The target is an AsnC family transcriptional regulator from Alphaproteobacteria.

Target sequence: MAERVGSSAASCWRRVRALEAGGVLGRTVRLVDRNQVGCPVDVICQVRLKSHEEQLGAAFERFVRHQPNILDCYSMSGDWDYLLRVVAADIADYEQFLMRVLLRHEAVATASSHFALSCVKSDTALPV

Starting minibinder sequence: EDEEERRKRRAKAVREFFRRMAEFIELYRDGKMTLEEAEKYLEELEAEYYKKDPNIKLEFEFEAPDDDDDRLRLVFSFVYRKDEDDQ

A model of the two together, with the target as the first chain:
């Protein structure tokens, strides 16, 4: 049964809801000022695993998906296995995450942390 | 020394290192530190904490300006490698 498009506001919002349910539209998010919500620190953290065994990689990726302060994780080519973008309230908060959470994970051998001095640009929209 | 006490000692060293790093980052970001002062601070910090725990490494360098760019940049990272005994 075809849904009619565009003749009323109610019809339009039903079409948007159908696209979301079908997986065509991703979730909607609201942009926040990171300083106003208490997360002014960005760290770029690179991780090397103990080995390249598939089980270690899968376990690490599963762990990352459950960490709310890890906003991005990329599998990398080169000397490091993963690149993470980690947010924290301050450097002491990051230290606690690094030493008590990330480095305690059984798959992790080494972590390298680069502290962002400022955020020059951050954009969630893809250029179309 | 047992494993628990070694872990506590290293945790204390890392917390102190990060306290010193936090102070450095604030001064550097606010322009309150010359590049010469920044280099000296980082060299002394690395030397001090490497003696306490060789798993603590601070990697840094200053990028010299090229002929048409006068900006000198500091690039640094904190690297921690776990002991192989933790395998």
């Amino acid at each position: 049964m075809a849904e009619r498009v565009g003749s009323s506001a109610a019809s339009c919002w039903r079409r948007v809801r159908a696209l979301e349910a079908g997986g065509v539209l991703g979730r909607t998010v609201r942009l926040v000022d990171r300083n106003q919500v208490g997360c002014p620190v960005d760290v770029i953290c690179q991780v090397r695993l103990k080995s390249h065994e598939e089980q270690l990689g899968a376990a690490f990726e599963r762990f990352v998906r459950h960490q709310p302060n890890i906003l991005d994780c990329y599998s990398m080519s080169g000397d490091w296995d993963y690149l993470l973008r980690v947010v924290a309230a301050d450097i002491a908060d990051y230290e606690q995450f690094l030493m008590r959470v990330l480095l305690r994970h059984e798959a992790v051998a080494t972590a390298s942390s680069h502290f962002a001095l400022s955020c020059v640009k951050s954009d969630t929209a893809l250029p179309v | 020394e047992d494993e628990e006490e070694r872990r506590k000692r290293r945790a204390k060293a890392v917390r102190e290192f990060f306290r010193r790093m936090a102070e450095f980052i604030e001064l550097y970001r606010d322009g309150k530190m010359t590049l010469e002062e920044a280099e000296k601070y980082l060299e002394e910090l690395e030397a001090e904490y490497y003696k306490k725990d060789p798993n603590i490494k601070l990697e840094f360098e200053f990028e010299a300006p090229d002929d048409d760019d006068d900006r000198l940049r500091l690039v640094f990272s904190f690297v921690y490698r776990k002991d192989e005994d933790d395998q």

All structures and outcomes here are computed predictions, not measurements, and real binding may differ.

Q: What happens with R29S, in the binder's first helix?

A: The variant ranks higher and becomes the parent, the design on which further mutations are made. Arginine grazes target L117, while serine grazes target C119. The pose shifts: binder L72 and L74 gain backbone hydrogen bonds to target C119 and L117, respectively, and binder I25 settles against L117. Some packing with target I91, E95 and T110 is lost. The smaller side chain may let the backbones pair more fully.

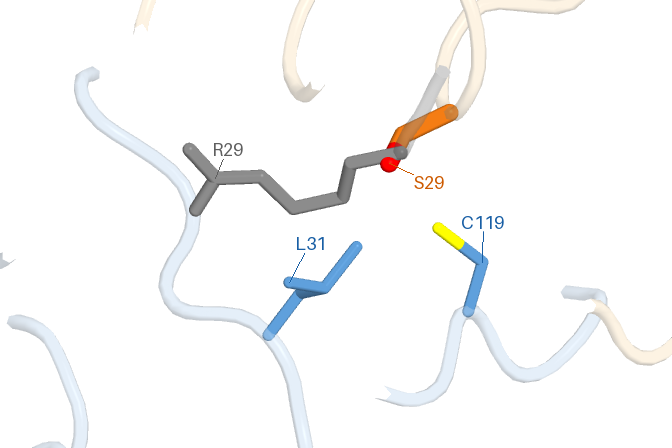
R29S near target L31 and C119, with the old binder laid onto the new pose, the old side chain gray, the new one orange and target residues blue. Only one of the repeated predictions is pictured each time, with dashes for its possible hydrogen bonds; the text follows the consensus of the predictions, so the two can differ.

Q: How does D70R, in a binder loop, fare?

A: It ranks far lower and is dropped. The aspartate lightly contacts target C119 and K121, but with arginine the model cannot place the binder reliably. Bringing a positive charge near that lysine may cause repulsion.

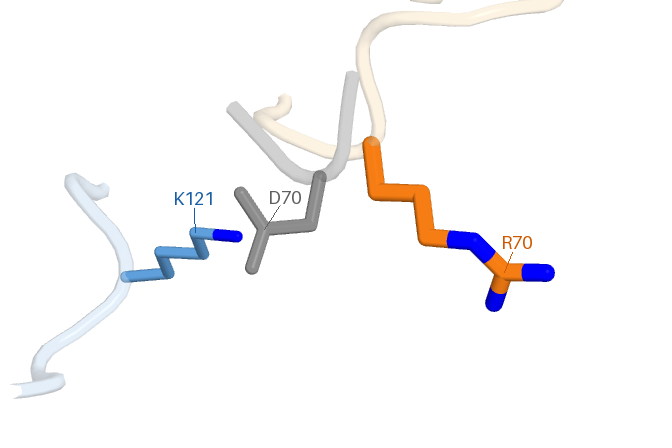
D70R laid onto the parent's pose, with target K121.

Q: What about L35A in the second helix, F60T in the first strand and D70K together?

A: Binding is far less likely, by the model, and the parent stays. In the parent, L35 rests against target W13, F60 has no lasting target contact, and D70 lies near target K121. The variant has no dependable placement. Lost hydrophobic packing, a weakened fold or charge repulsion could each contribute.

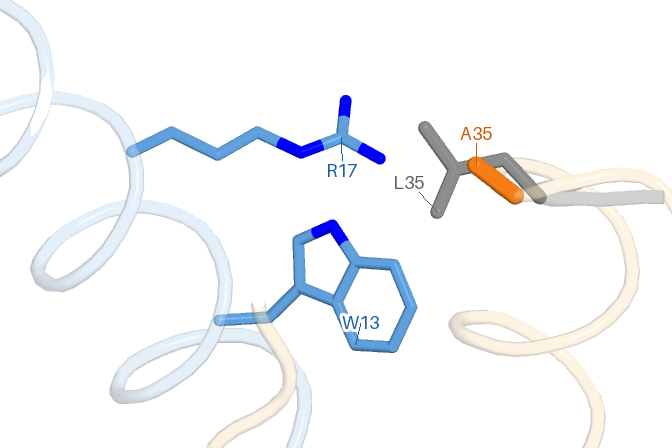
L35A overlaid on the parent's pose, beside target W13 and R17.

Q: And if D70K comes with E46R in the second helix and F62V in the first strand?

A: The predicted loss is again large, with an uncertain pose, so none is kept. Neither E46 nor F62 steadily contacts the target in the parent. A positive charge at binder position 70 is the recurring suspect, though lysine's effect is not isolated.

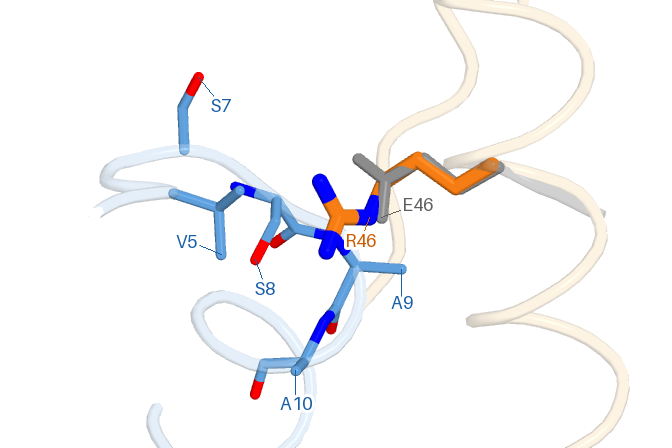
E46R laid onto the parent's pose, with target V5, S7, S8, A9 and A10.

Q: What comes of A13L in the first helix, L72H in a loop and V79T in the second strand?

A: The modelled interface improves, and all three carry forward. Threonine keeps valine's branched shape and its packing against target S112, while adding a hydrogen bond to that serine. Binder position 13 stays out of the interface, and position 72 loses its backbone bond to target C119. The pose shifts, bringing binder R73 near the like-charged target R17. The new hydrogen bond plausibly helps, but no single mutation can take the credit.

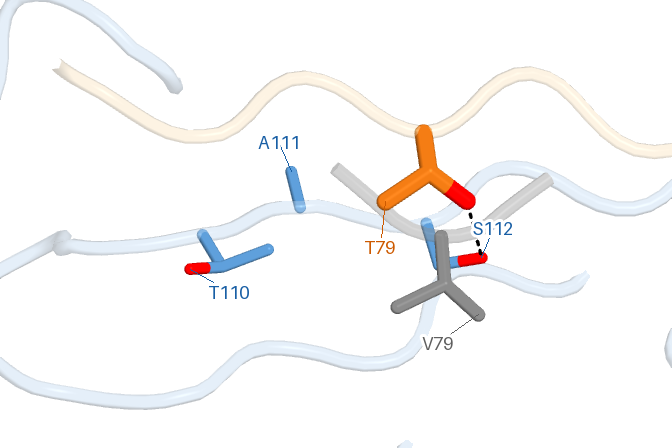
V79T with target T110, A111 and S112.

Q: Does I25T, in the first helix, change anything?

A: Predicted affinity is about the same, and the parent is retained. Threonine meets target I91 and L117 as isoleucine does, and binder A22 gains contact with I91. This position seems to tolerate a smaller, more polar residue.

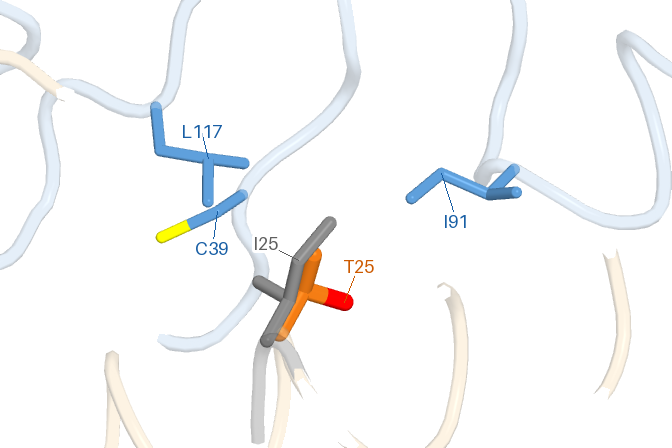
I25T among target C39, I91 and L117.

Q: What does E61D do in the first strand?

A: The ranking hardly moves, so E61 stays. Glutamate skims target R4, G6 and A10, and the shorter aspartate gives up these contacts, suggesting that they matter little.

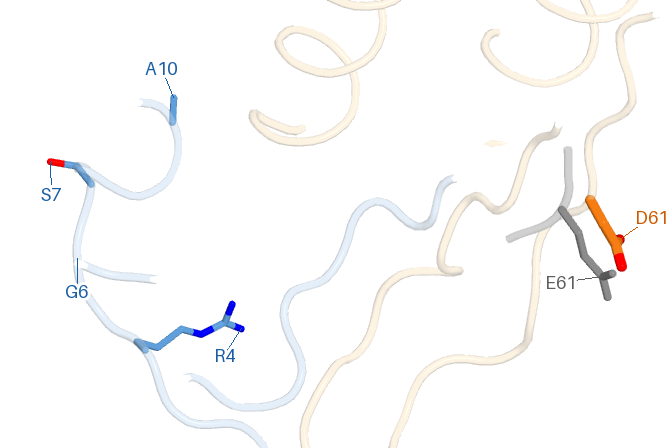
E61D near target R4, G6, S7 and A10.

Q: How about A11S, in the first helix?

A: There is no clear predicted gain or loss, and it is not adopted. Alanine brushes target M99, and serine brushes both E95 and M99. Binder F76 also gains packing with target L117, without evident benefit.

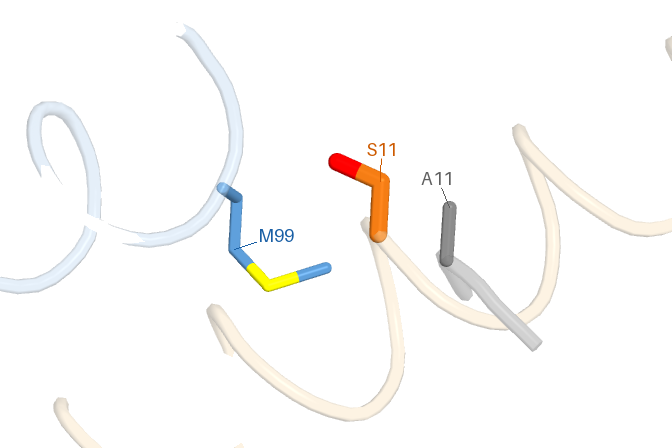
A11S beside target M99.

Q: Where does the loop mutation A64R rank?

A: It ranks about level with the parent, which remains in place. Alanine's faint contact with target E3 disappears, and arginine finds no steady partner. Elsewhere, binder H72 gains a backbone hydrogen bond to target C119 and binder Q87 meets target K50, so added contacts need not raise the ranking.

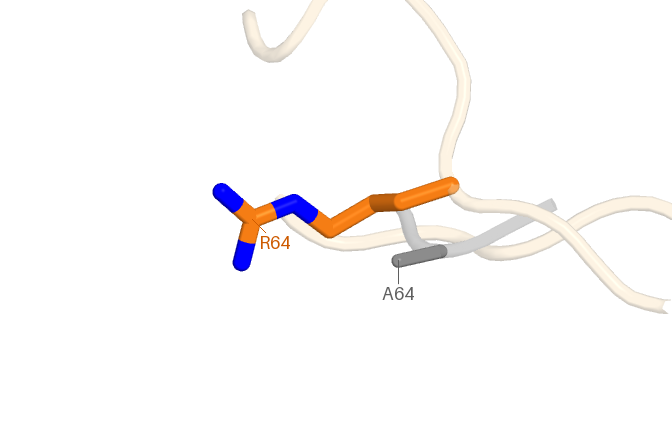
A64R, with the old binder laid onto the new pose.

Q: What follows from F76W, in the second strand?

A: Predicted affinity is higher, making this the new parent. Tryptophan keeps the packing against target I91 and F115, though the backbone bond to F115 goes. As the pose shifts, binder M21 and A22 close onto I91. Binder I25 loses its packing and L74 its backbone bond with target L117, and binder R73 is no longer close to target R17. The larger ring may cover the hydrophobic patch better, and reduced repulsion may also help.

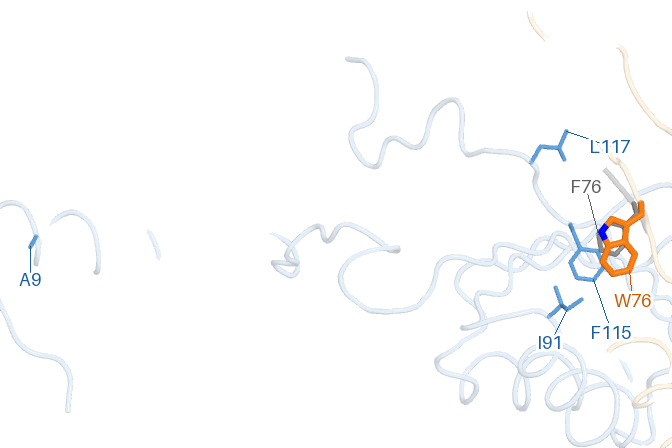
F76W with target A9, I91, F115 and L117.

Q: What is the effect of R7F, early in the first helix?

A: It brings a predicted gain and joins the parent. Arginine has no steady target contact, whereas phenylalanine lies against target M99, L103 and R104. Binder E4 also forms a salt bridge with R104, while binder M21 loosens from target I91. The ring probably buries nonpolar surface on the target helix, and removing a positive charge may ease the approach to R104.

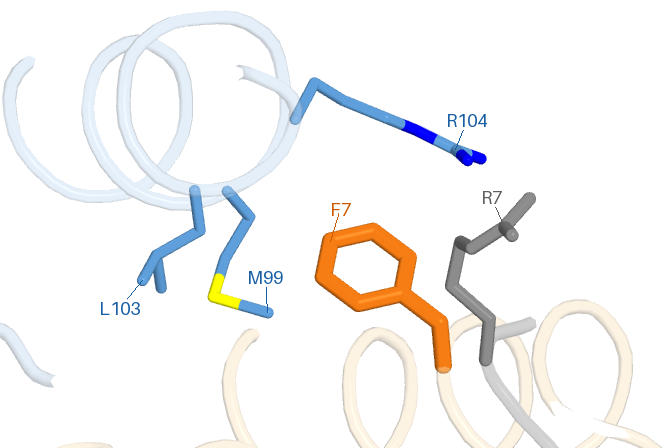
R7F with target M99, L103 and R104.

Q: How does R15K, in the same helix, compare?

A: The modelled interface is about as good as before, and R15 stays. Both side chains lean on target E95 and sit near the positive target R100, so the charge pattern is preserved. Binder M21 regains packing with target I91.

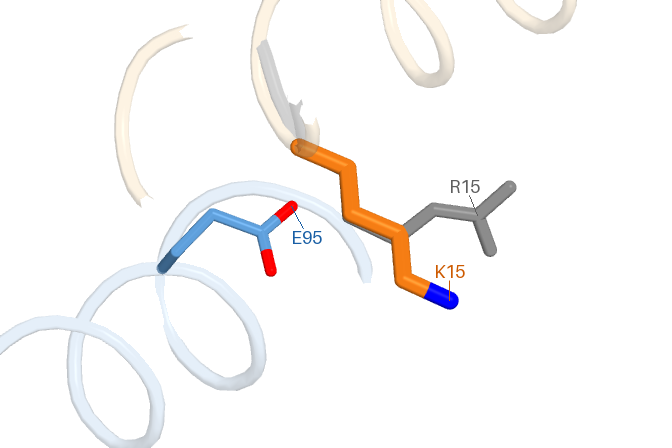
R15K beside target E95.

Q: What does the loop mutation D70N do?

A: By the model, binding is about equally likely, and the parent is unchanged. Neither residue holds a target contact in this pose. The negative charge appears dispensable here, consistent with the earlier losses arising from an added positive charge, although the pose has since shifted.

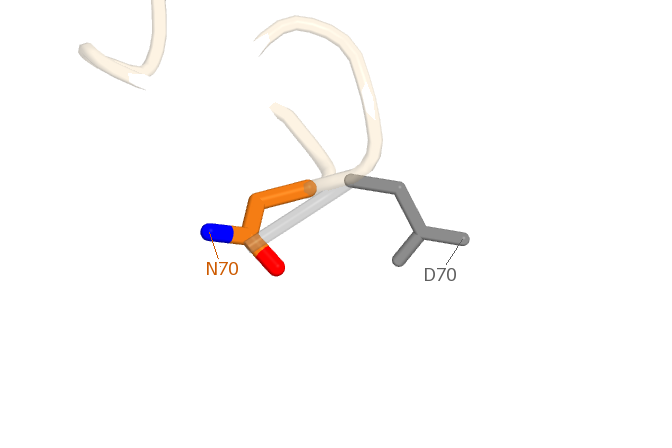
A close-up of D70N on the binder.

Q: What happens when F78Y adds a hydroxyl in the second strand?

A: The variant ranks lower and is set aside. Tyrosine keeps the backbone hydrogen bond to target S113 but loses phenylalanine's packing against target L98. Renewed contact between binder M21 and target I91 does not compensate. The polar hydroxyl probably fits poorly in this nonpolar spot.

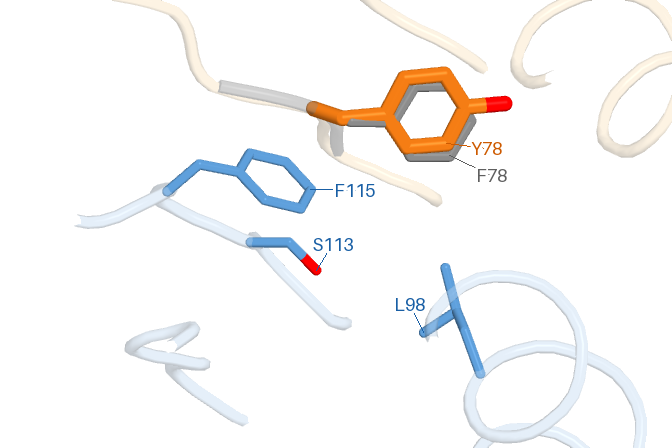
F78Y among target L98, S113 and F115.

Q: How does F18V in the first helix fare alongside V75T and F78H in the second strand?

A: Predicted affinity is far lower, and all three are discarded. The model finds no convincing arrangement. In the parent, F18 nestles among target I91, Y94, E95 and F115, F78 meets target L98, and V75 only grazes target L117. Shrinking one aromatic residue and making another polar likely undermines the hydrophobic center, though the effects cannot be separated.

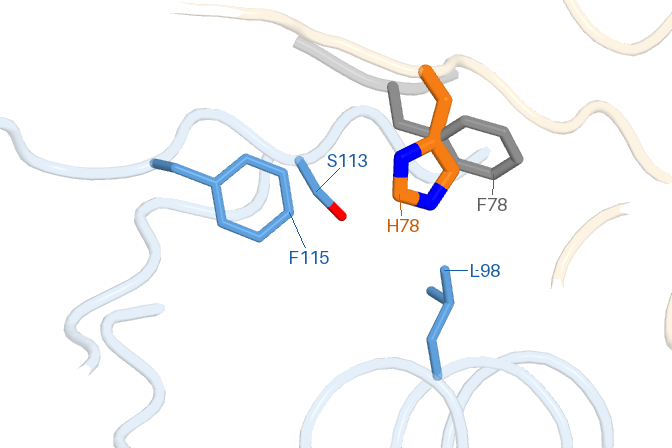
F78H laid onto the parent's pose, with target L98, S113 and F115.

Q: What about V14A and I25F in the first helix, with E63M in the first strand?

A: The ranking is essentially unchanged, so the parent stands. Alanine retains valine's contact with target M99, phenylalanine firms up a marginal contact with target I91, and methionine loses glutamate's slight touch on target L117. Each may be neutral, or their effects may cancel.

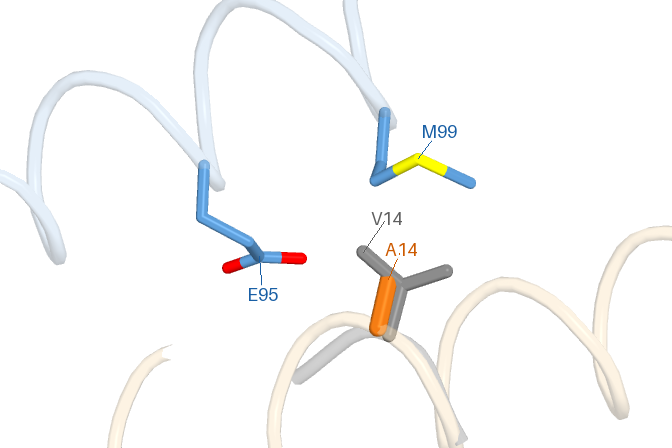
V14A near target E95 and M99.

Q: And V14L on its own?

A: The modelled interface deteriorates sharply, and valine stays. Valine sits against target M99, whereas leucine only skims E95, M99 and L103. Binder F7, F18 and W76 lose packing with target L103, Y94 and I91, respectively, although binder A11 now reaches M99 and F18 reaches target L98. Since alanine is tolerated in the previous combination, leucine may simply be too bulky, displacing its neighbors.

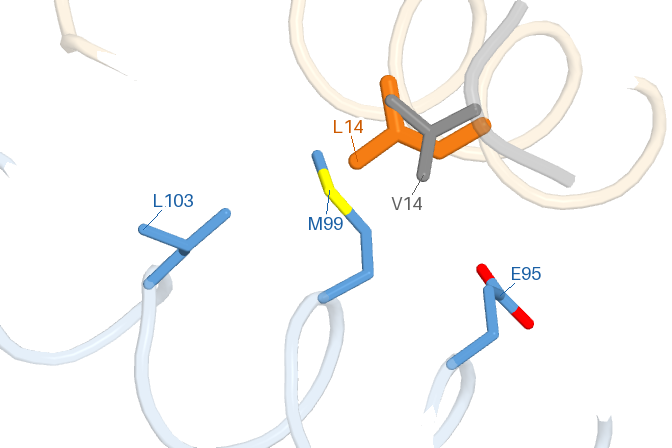
V14L with target E95, M99 and L103.

Q: What results from E3M and M21K in the first helix, plus R81G in the second strand?

A: A large predicted loss rules this variant out, and its pose is unresolved. In the parent, E3 has no steady target partner, M21 lightly touches target I91, and R81 brushes target A109 and T110. Such faint contacts do not explain the result. A charge near I91 or a flexible glycine in the pairing strand could be responsible.

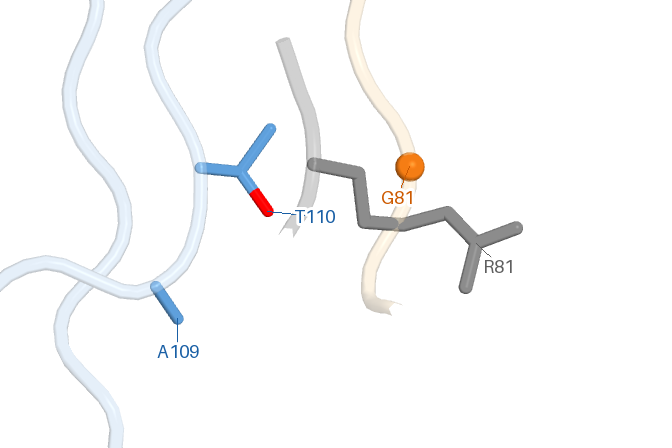
R81G overlaid on the parent's pose, with target A109 and T110.

The best design overall carries R7F, A13L, R29S, L72H, F76W and V79T. It ranks far higher than the start, and its interface is confidently predicted.

Final sequence: EDEEERFKRRAKLVREFFRRMAEFIELYSDGKMTLEEAEKYLEELEAEYYKKDPNIKLEFEFEAPDDDDDRHRLVWSFTYRKDEDDQ

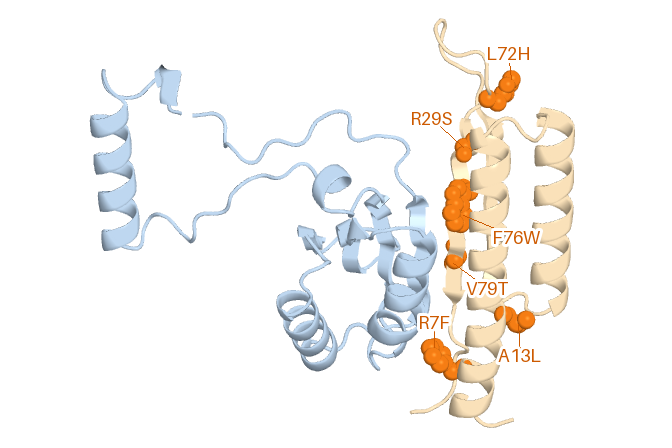
The final complex, with the target pale blue, the binder pale orange and side chains that differ from the start as orange spheres.

The predictions favor a binder that pairs a strand with the target's strand and covers the neighboring hydrophobic surface. Binder F78, Y80 and the loop residue K82 make backbone hydrogen bonds to target S113, A111 and A109, and K82 also bonds to the backbone of target L103, H105 and V108. A small hydroxyl-bearing residue at binder position 79 appears to suit target S112.

Aromatic side chains carry much of the modelled packing: binder F18 and W76 around target I91 and F115, binder F78 against target L98, and binder F7 and Y80 over target M99 and L103. An acidic residue at binder position 4 complements target R104, and serine is preferred to arginine at binder position 29.

On the binder, the predictions disfavor leucine's extra bulk at position 14, a polar ring at 78 and a positive charge at 70. With less certainty, because these mutations appear only in combinations, they also argue against shrinking F18, charging position 21 or placing glycine at 81.